Scientist: The target is an ACT domain-containing protein from a Micrarchaeota archaeon, possibly just one domain of it. The site spans helices and adjoining loops, and the binder is a nanobody.

Target sequence: MKELLVLAKDRIGLLADLSYILGEAGINIESISADTLGDKAVIHLIVSDDKLGEKVLEKGDFIVMSSDAIVIKVMDKPGELSKVARKLANAKISIKNVQLLTKENNIALYALRVDNAKKAANLLKEYM

Starting nanobody: EVQLVESGGGLVQAGGSLRLSCVASGIELIYHSVAWYRQPPGNERDWVATIRFATPEYADSVKGRFTVSRDNAKNTLYLQMNSLEPEDTATYYCWDEKTEIWGQGTLVTVSS

The predicted pose of the binder on its target:
């Protein structure tokens, strides 16, 4: 079962709504966790049918991130993102794209697209 | 073509109940934010209730008396109206936020 990475605006009822549309499609949630920063929520989701799950979530206007993406939190200070980039380079992981998602309380939330998302996620657990 | 068709309006005594229906075609209501509005005679449309996915919201004037719900298999939005008051007299409309389409309305008259 493949992990889905969902980006959404954080709000009351968010997880209930997500569970609702998956449940109406006959999809069991096997694992779910959510992290928030500012008005953004990042939801890690393992479901019984990941392809149908992605489709129904997109119909519900949830953003399902590509499988080569990870989301990290770093301190909003000069040089902090470069430390992450160096760790990835040392592990021979290429960065395809970097996007700042939001900032709050000296923490910045980034989406990274990389050529090995599983390895990058393990390497960068402290930023997750 | 997107269409919303309301029904269930009529004349009811104060304290009574009615259930309004809104049948949708051209959209799947489960994925939409859909709402009930009402227009009292000679007044503007007022928001009544919204349902988005499983989450309803209500105007203060109807909380505890009205319940919005949806039957996804029938692609139908409902408004259960209990403890009706003469001030609830209005034409009731369903509205889809994403397409901005309105239904034709159904008249509710609450007599004392």

Colleague: Numbering runs sequentially along each chain, not by an antibody scheme. The site mixes hydrophobic residues, such as Y20, I21 and F62, with charged ones, such as R11, D17 and K59. All structures and outcomes here are computed, not measured.

Scientist: Is the binder substitution Y31R deleterious to binding?

Colleague: Yes, severely so in the prediction. In CDR1, Y31 lies against target V56, K59 and G60, whereas the arginine candidate has no reliable docked arrangement. Losing the ring is a plausible cause, perhaps compounded by positive charge near target K59.

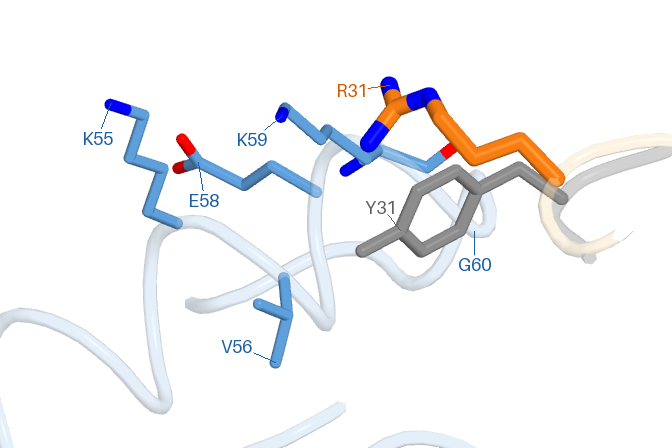
Y31R laid onto the earlier pose near target V56, K59 and G60, with the old side chain gray, the new one orange and target residues blue. Throughout, dashed lines are the polar contacts of just the one model drawn; some don't hold up in repeat predictions, and the text doesn't count them.

Scientist: Evaluate the effect of F53I+K98R on affinity.

Colleague: Predicted affinity increases, making this the running best. In CDR2, F53 touches target D17, I21, G60 and F62; the smaller isoleucine keeps D17 and I21. In CDR3, K98 has a salt bridge to target D61, while arginine rests against D61 and hydrogen-bonds to the target's K59 backbone. That bond may help, but the two substitutions can't be credited separately.

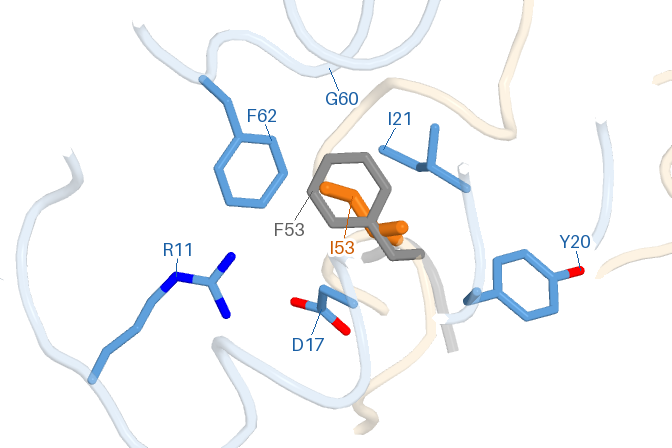
F53I with target D17, I21, G60 and F62.

Scientist: Might the R52L candidate be expected to bind more poorly?

Colleague: No; predicted binding is similar, so R52 stays. This CDR2 arginine sits against target R11, positive beside positive. Leucine keeps the contact without the charge. Binder I53 also reaches target F62, while framework R70 loses its hydrogen bond to target Y20. Relieving the repulsion apparently isn't enough.

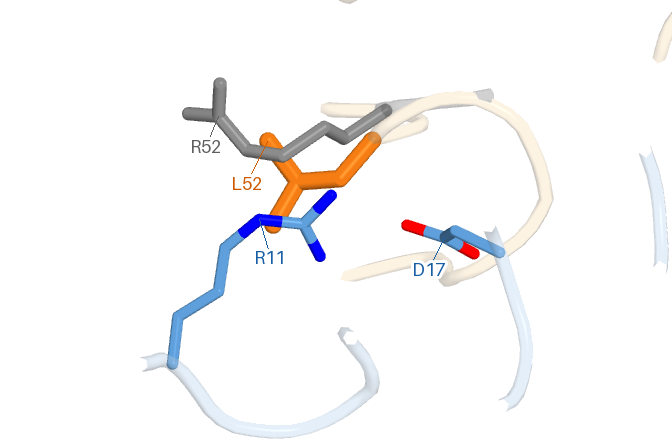
R52L with target R11 and D17.

Scientist: Is A54L+T55V an improvement over the running best?

Colleague: No, it's predicted to be a long step backward. In CDR2, leucine keeps A54's contact with target Y20 and its backbone hydrogen bond to target D17, and adds target A16. But T55 bonds to D17 through both backbone and side chain, whereas valine, lacking a hydroxyl, only grazes that region. The binder's R70 bond to Y20 also goes. The lost bonds are a likely cause, though leucine's bulk may contribute.

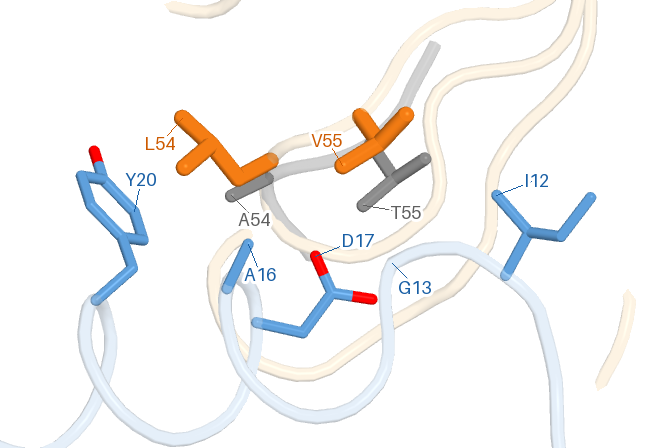
A54L+T55V with target G13, A16, D17 and Y20.

Scientist: Is Y31N deleterious to binding?

Colleague: Yes, it's predicted to be very damaging. In the running best, Y31 covers target I21, V56, K59 and G60; with asparagine, the complex can't be placed with confidence. Asparagine is uncharged, so the likelier problem is that a small amide can't replace a broad ring.

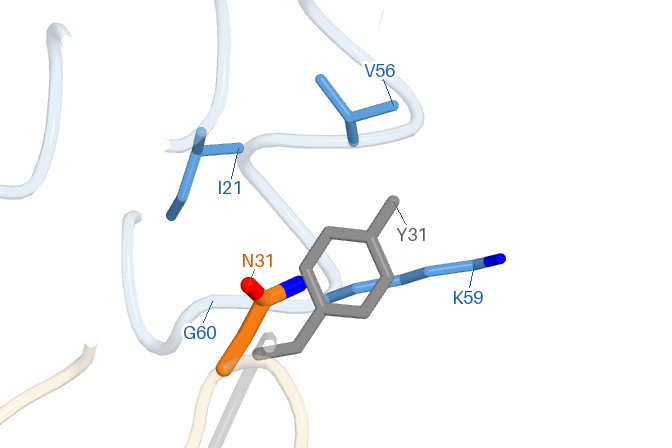
Y31N with target I21, V56, K59 and G60.

Scientist: How does I53D affect affinity?

Colleague: Predicted affinity falls sharply. I53 nestles against target D17 and I21, and aspartate leaves no trustworthy bound model. A carboxylate there would face another negative charge and a hydrophobic side chain, both presumably unwelcome.

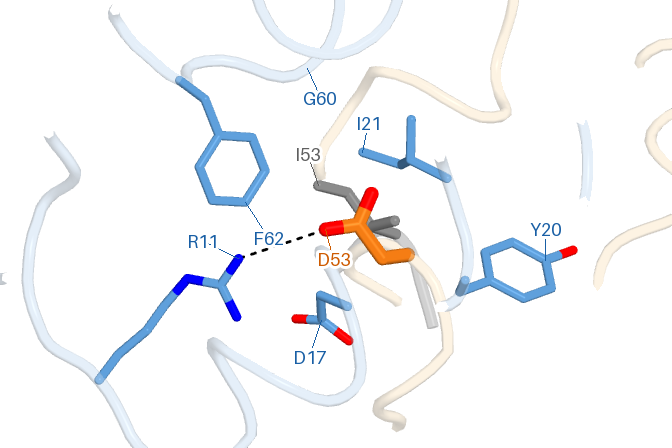
I53D with target D17, I21 and F62.

Scientist: Might A54P be expected to bind more poorly?

Colleague: Yes, much poorer binding is expected. A54 touches target Y20 and hydrogen-bonds through its backbone to target D17, while the proline candidate finds no convincing placement. Proline has no backbone NH to donate and restricts the loop's shape; either could explain it.

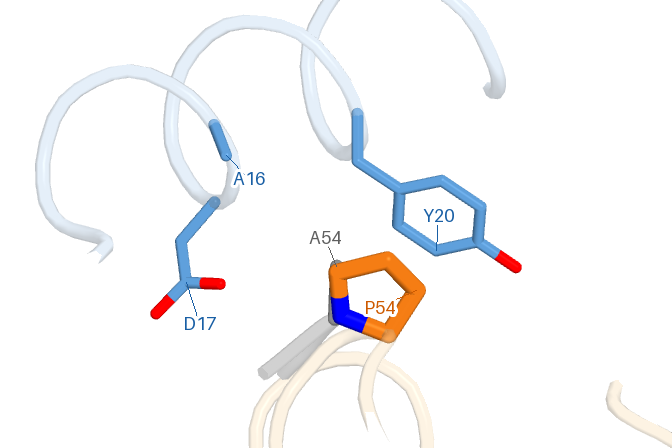
A54P with target A16, D17 and Y20.

Scientist: Is R52Q an improvement over the running best?

Colleague: Yes, a predicted improvement, and it's carried forward. Glutamine stays against target R11 but replaces the charge repulsion with a hydrogen bond. As with leucine, binder I53 gains target F62 and binder R70 lets go of target Y20. Since leucine brings no gain, the new hydrogen bond probably makes the difference.

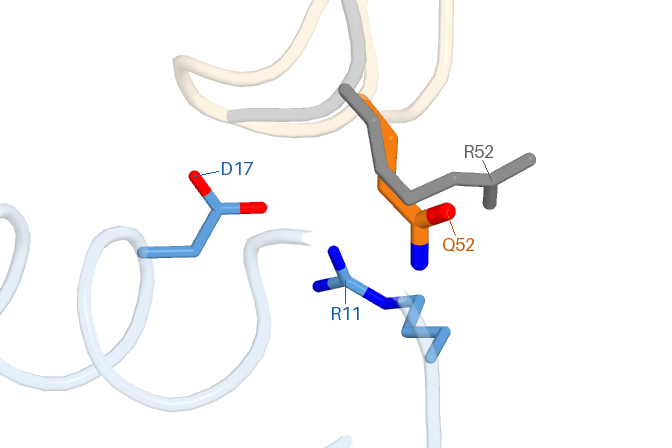
R52Q with target R11 and D17.

Scientist: Is T55A deleterious?

Colleague: Yes, predicted binding weakens. T55 touches target G13 and hydrogen-bonds to target D17; alanine makes no lasting contact. Binder A54 settles closer to the target and R70 regains its bond, but Q52, I53 and R98 each lose some contact. The threonine hydroxyl seems to steady the loop, which would fit the valine result too.

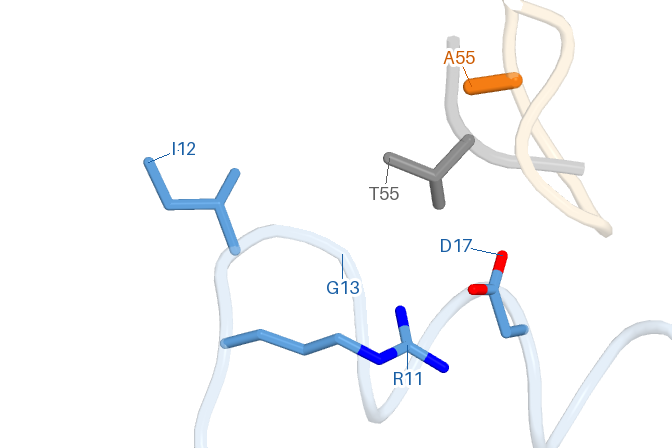
T55A with target G13 and D17.

Scientist: Evaluate the effect of Q52E+I53H on affinity.

Colleague: Affinity is predicted to decrease. Glutamate turns Q52's hydrogen bond with target R11 into a salt bridge, but brings negative charge close to target D17. Histidine keeps I53's contacts with target D17, I21 and F62 and adds G60, while binder Y31 loses I21. Repulsion from D17 may outweigh the salt bridge, though this pair alone can't assign blame.

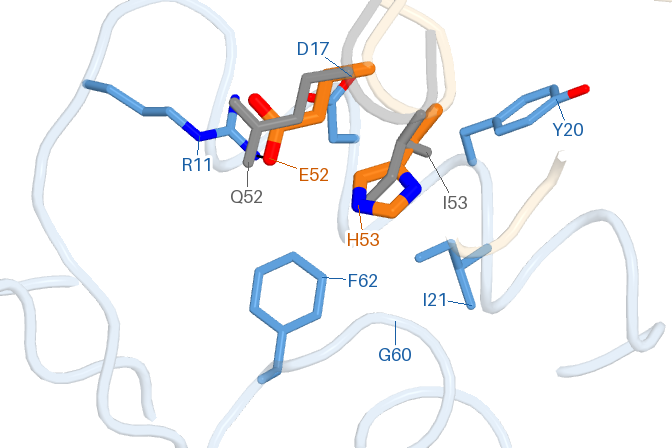
Q52E+I53H with target R11, D17, I21, G60 and F62.

Scientist: Might E28Y be expected to bind more poorly?

Colleague: Yes, the prediction is poorer binding. E28, in CDR1, forms a salt bridge with target K59, and tyrosine makes no persistent contact in its place. The charge pairing appears to be worth keeping.

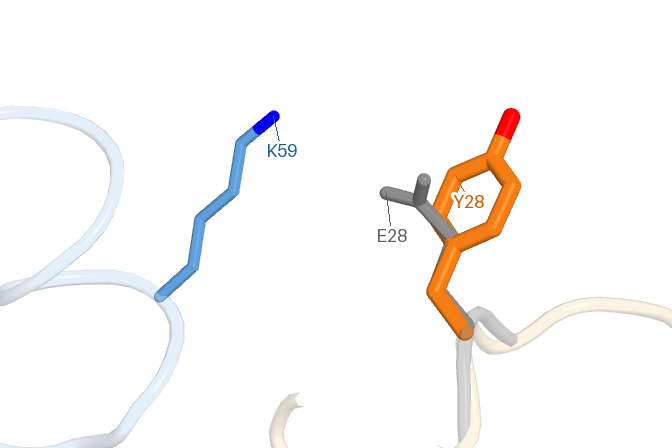
E28Y with target K59.

Scientist: Does Y31D+I53W improve on the running best?

Colleague: No, it's a major predicted setback, with no dependable model of the complex. Aspartate removes the ring lying over target I21, V56, K59 and G60, and tryptophan adds bulk where isoleucine meets target D17, I21 and F62. Given the earlier Y31 candidates, losing tyrosine could suffice, so tryptophan's own effect is unknown.

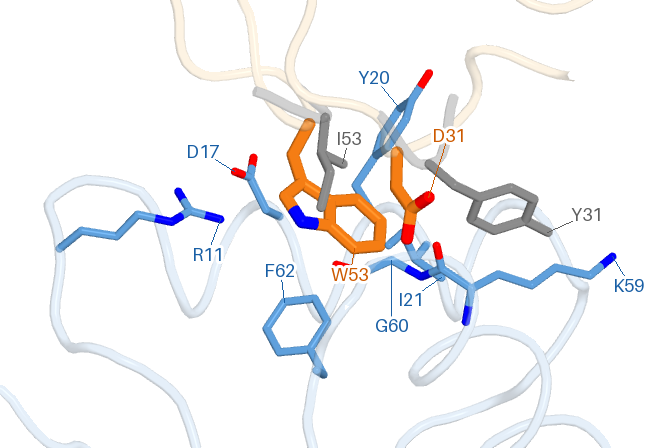
Y31D+I53W laid onto the earlier pose, with target D17, I21, K59, G60 and F62.

Scientist: Is Y31K deleterious to binding?

Colleague: Yes, strongly, according to the prediction. Tyrosine's contacts around target K59 and G60 give way to an uncertain docking. Lysine is long, but flexible and charged, and probably a poor stand-in for a flat ring.

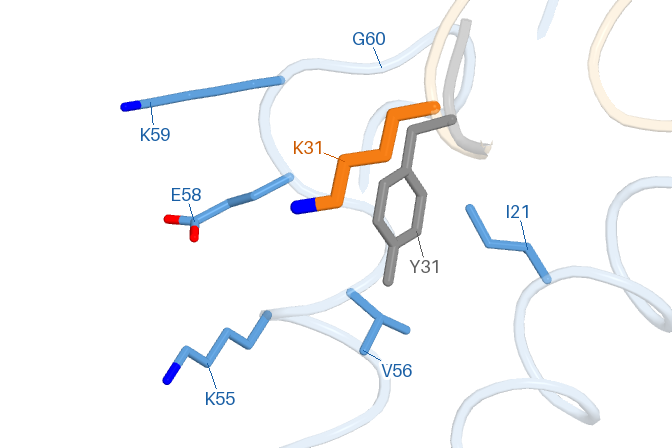
Y31K with target I21, V56, K59 and G60.

Scientist: What is the effect of I53H alone?

Colleague: There's no discernible effect on predicted affinity, and isoleucine stays. Histidine keeps target D17 and I21, and trades F62 for contact with G60, including a hydrogen bond to its backbone. Binder R70 also bonds to target Y20 again. Since histidine is tolerated, Q52E becomes the likelier culprit in the earlier pair.

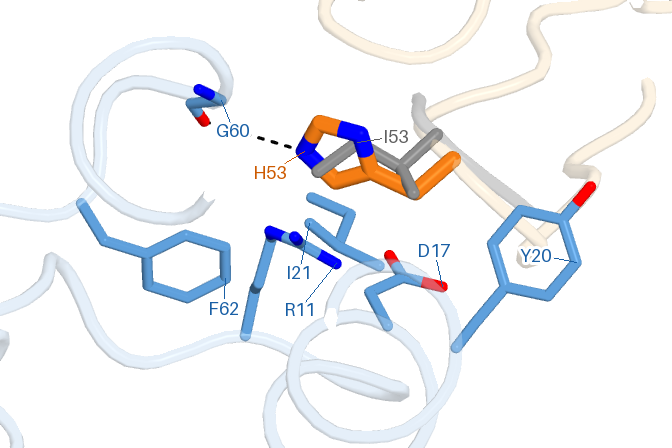
I53H with target D17, I21, G60 and F62.

Scientist: Might Y31L be expected to bind more poorly?

Colleague: Yes, far more poorly in the prediction. With leucine replacing the tyrosine against target I21, V56, K59 and G60, no clear binding mode emerges. Hydrophobicity alone seems insufficient; the ring's shape and reach probably matter.

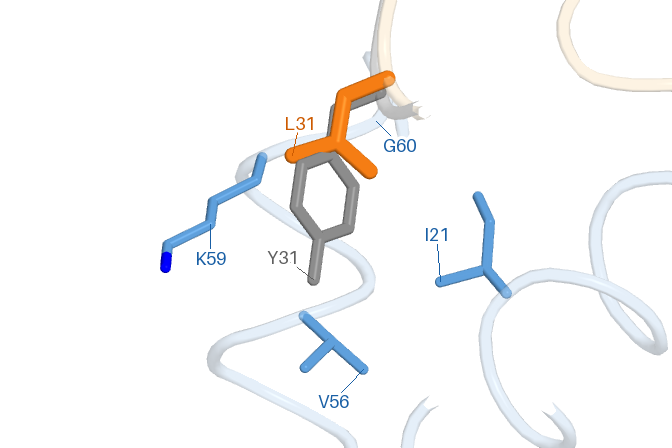
Y31L with target I21, V56, K59 and G60.

Scientist: Is I53R an improvement over the running best?

Colleague: No, it's predicted to be much worse. Arginine might in principle pair with target D17, but the candidate doesn't dock convincingly. Isoleucine's place beside target I21 and F62 seems to reject charge of either sign, while accepting histidine, which is mostly neutral.

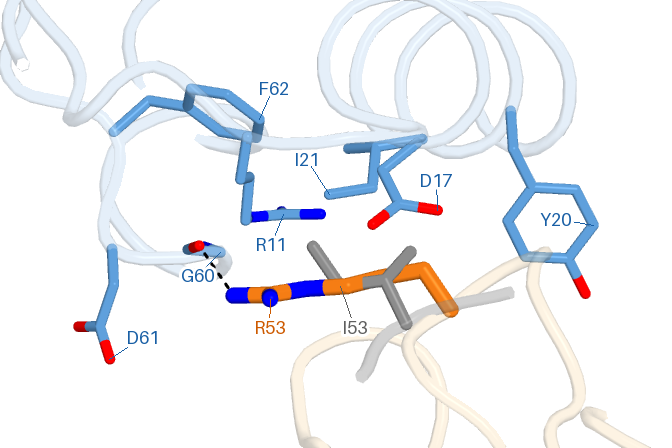
I53R with target D17, I21, D61 and F62.

Scientist: Is V34T deleterious to binding?

Colleague: No; it's predicted to be advantageous, and becomes the running best. Neither valine nor threonine at this CDR1 position has a stable contact with the target. Elsewhere, binder Y31 loses target V56 and binder I53 loses target I21, so the contacts don't explain the gain. An indirect effect on loop shape is possible.

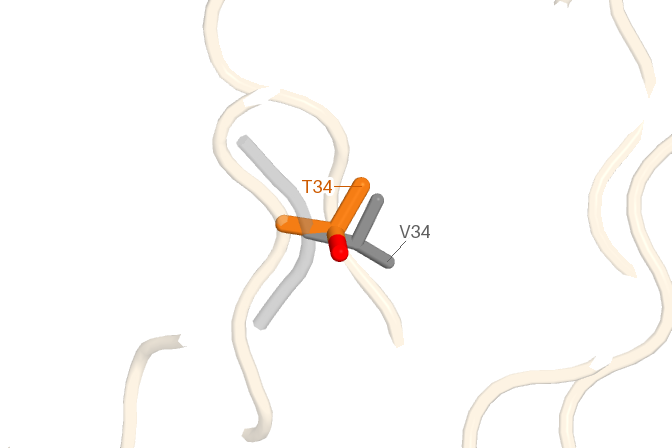
V34T, with no target residue close enough to be drawn.

Scientist: Which design is best overall?

Colleague: The one carrying V34T+R52Q+F53I+K98R. It's predicted to bind far better than the start, with moderate confidence in the modelled interface.

Its sequence is: EVQLVESGGGLVQAGGSLRLSCVASGIELIYHSTAWYRQPPGNERDWVATIQIATPEYADSVKGRFTVSRDNAKNTLYLQMNSLEPEDTATYYCWDERTEIWGQGTLVTVSS

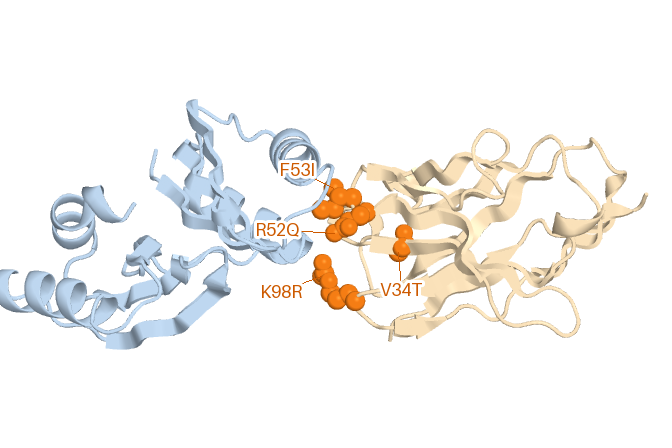
The whole final complex, with the target pale blue, the binder pale orange and side chains that differ from the start as orange spheres.

Scientist: So what does this target want from a binder?

Colleague: In CDR1, the predictions favor tyrosine at 31, over target I21, K59 and G60, and glutamate at 28, paired with target K59. In CDR2, they favor a neutral hydrogen-bonding residue at 52 facing target R11, an uncharged one such as isoleucine or histidine at 53, and A54 and T55 bonding to target D17.

They also favor threonine at 34, for unclear reasons. Binder R98 reaches the target's K59 backbone, though its benefit isn't isolated. Binder I30 and N72 contact target Y20, but neither is varied.

The predictions argue against replacing Y31 with non-aromatic residues, putting charge at 53 or proline at 54, and giving up T55's hydroxyl or E28's salt bridge. Charge at 52 also looks best avoided, since target R11 and D17 present opposite charges close by.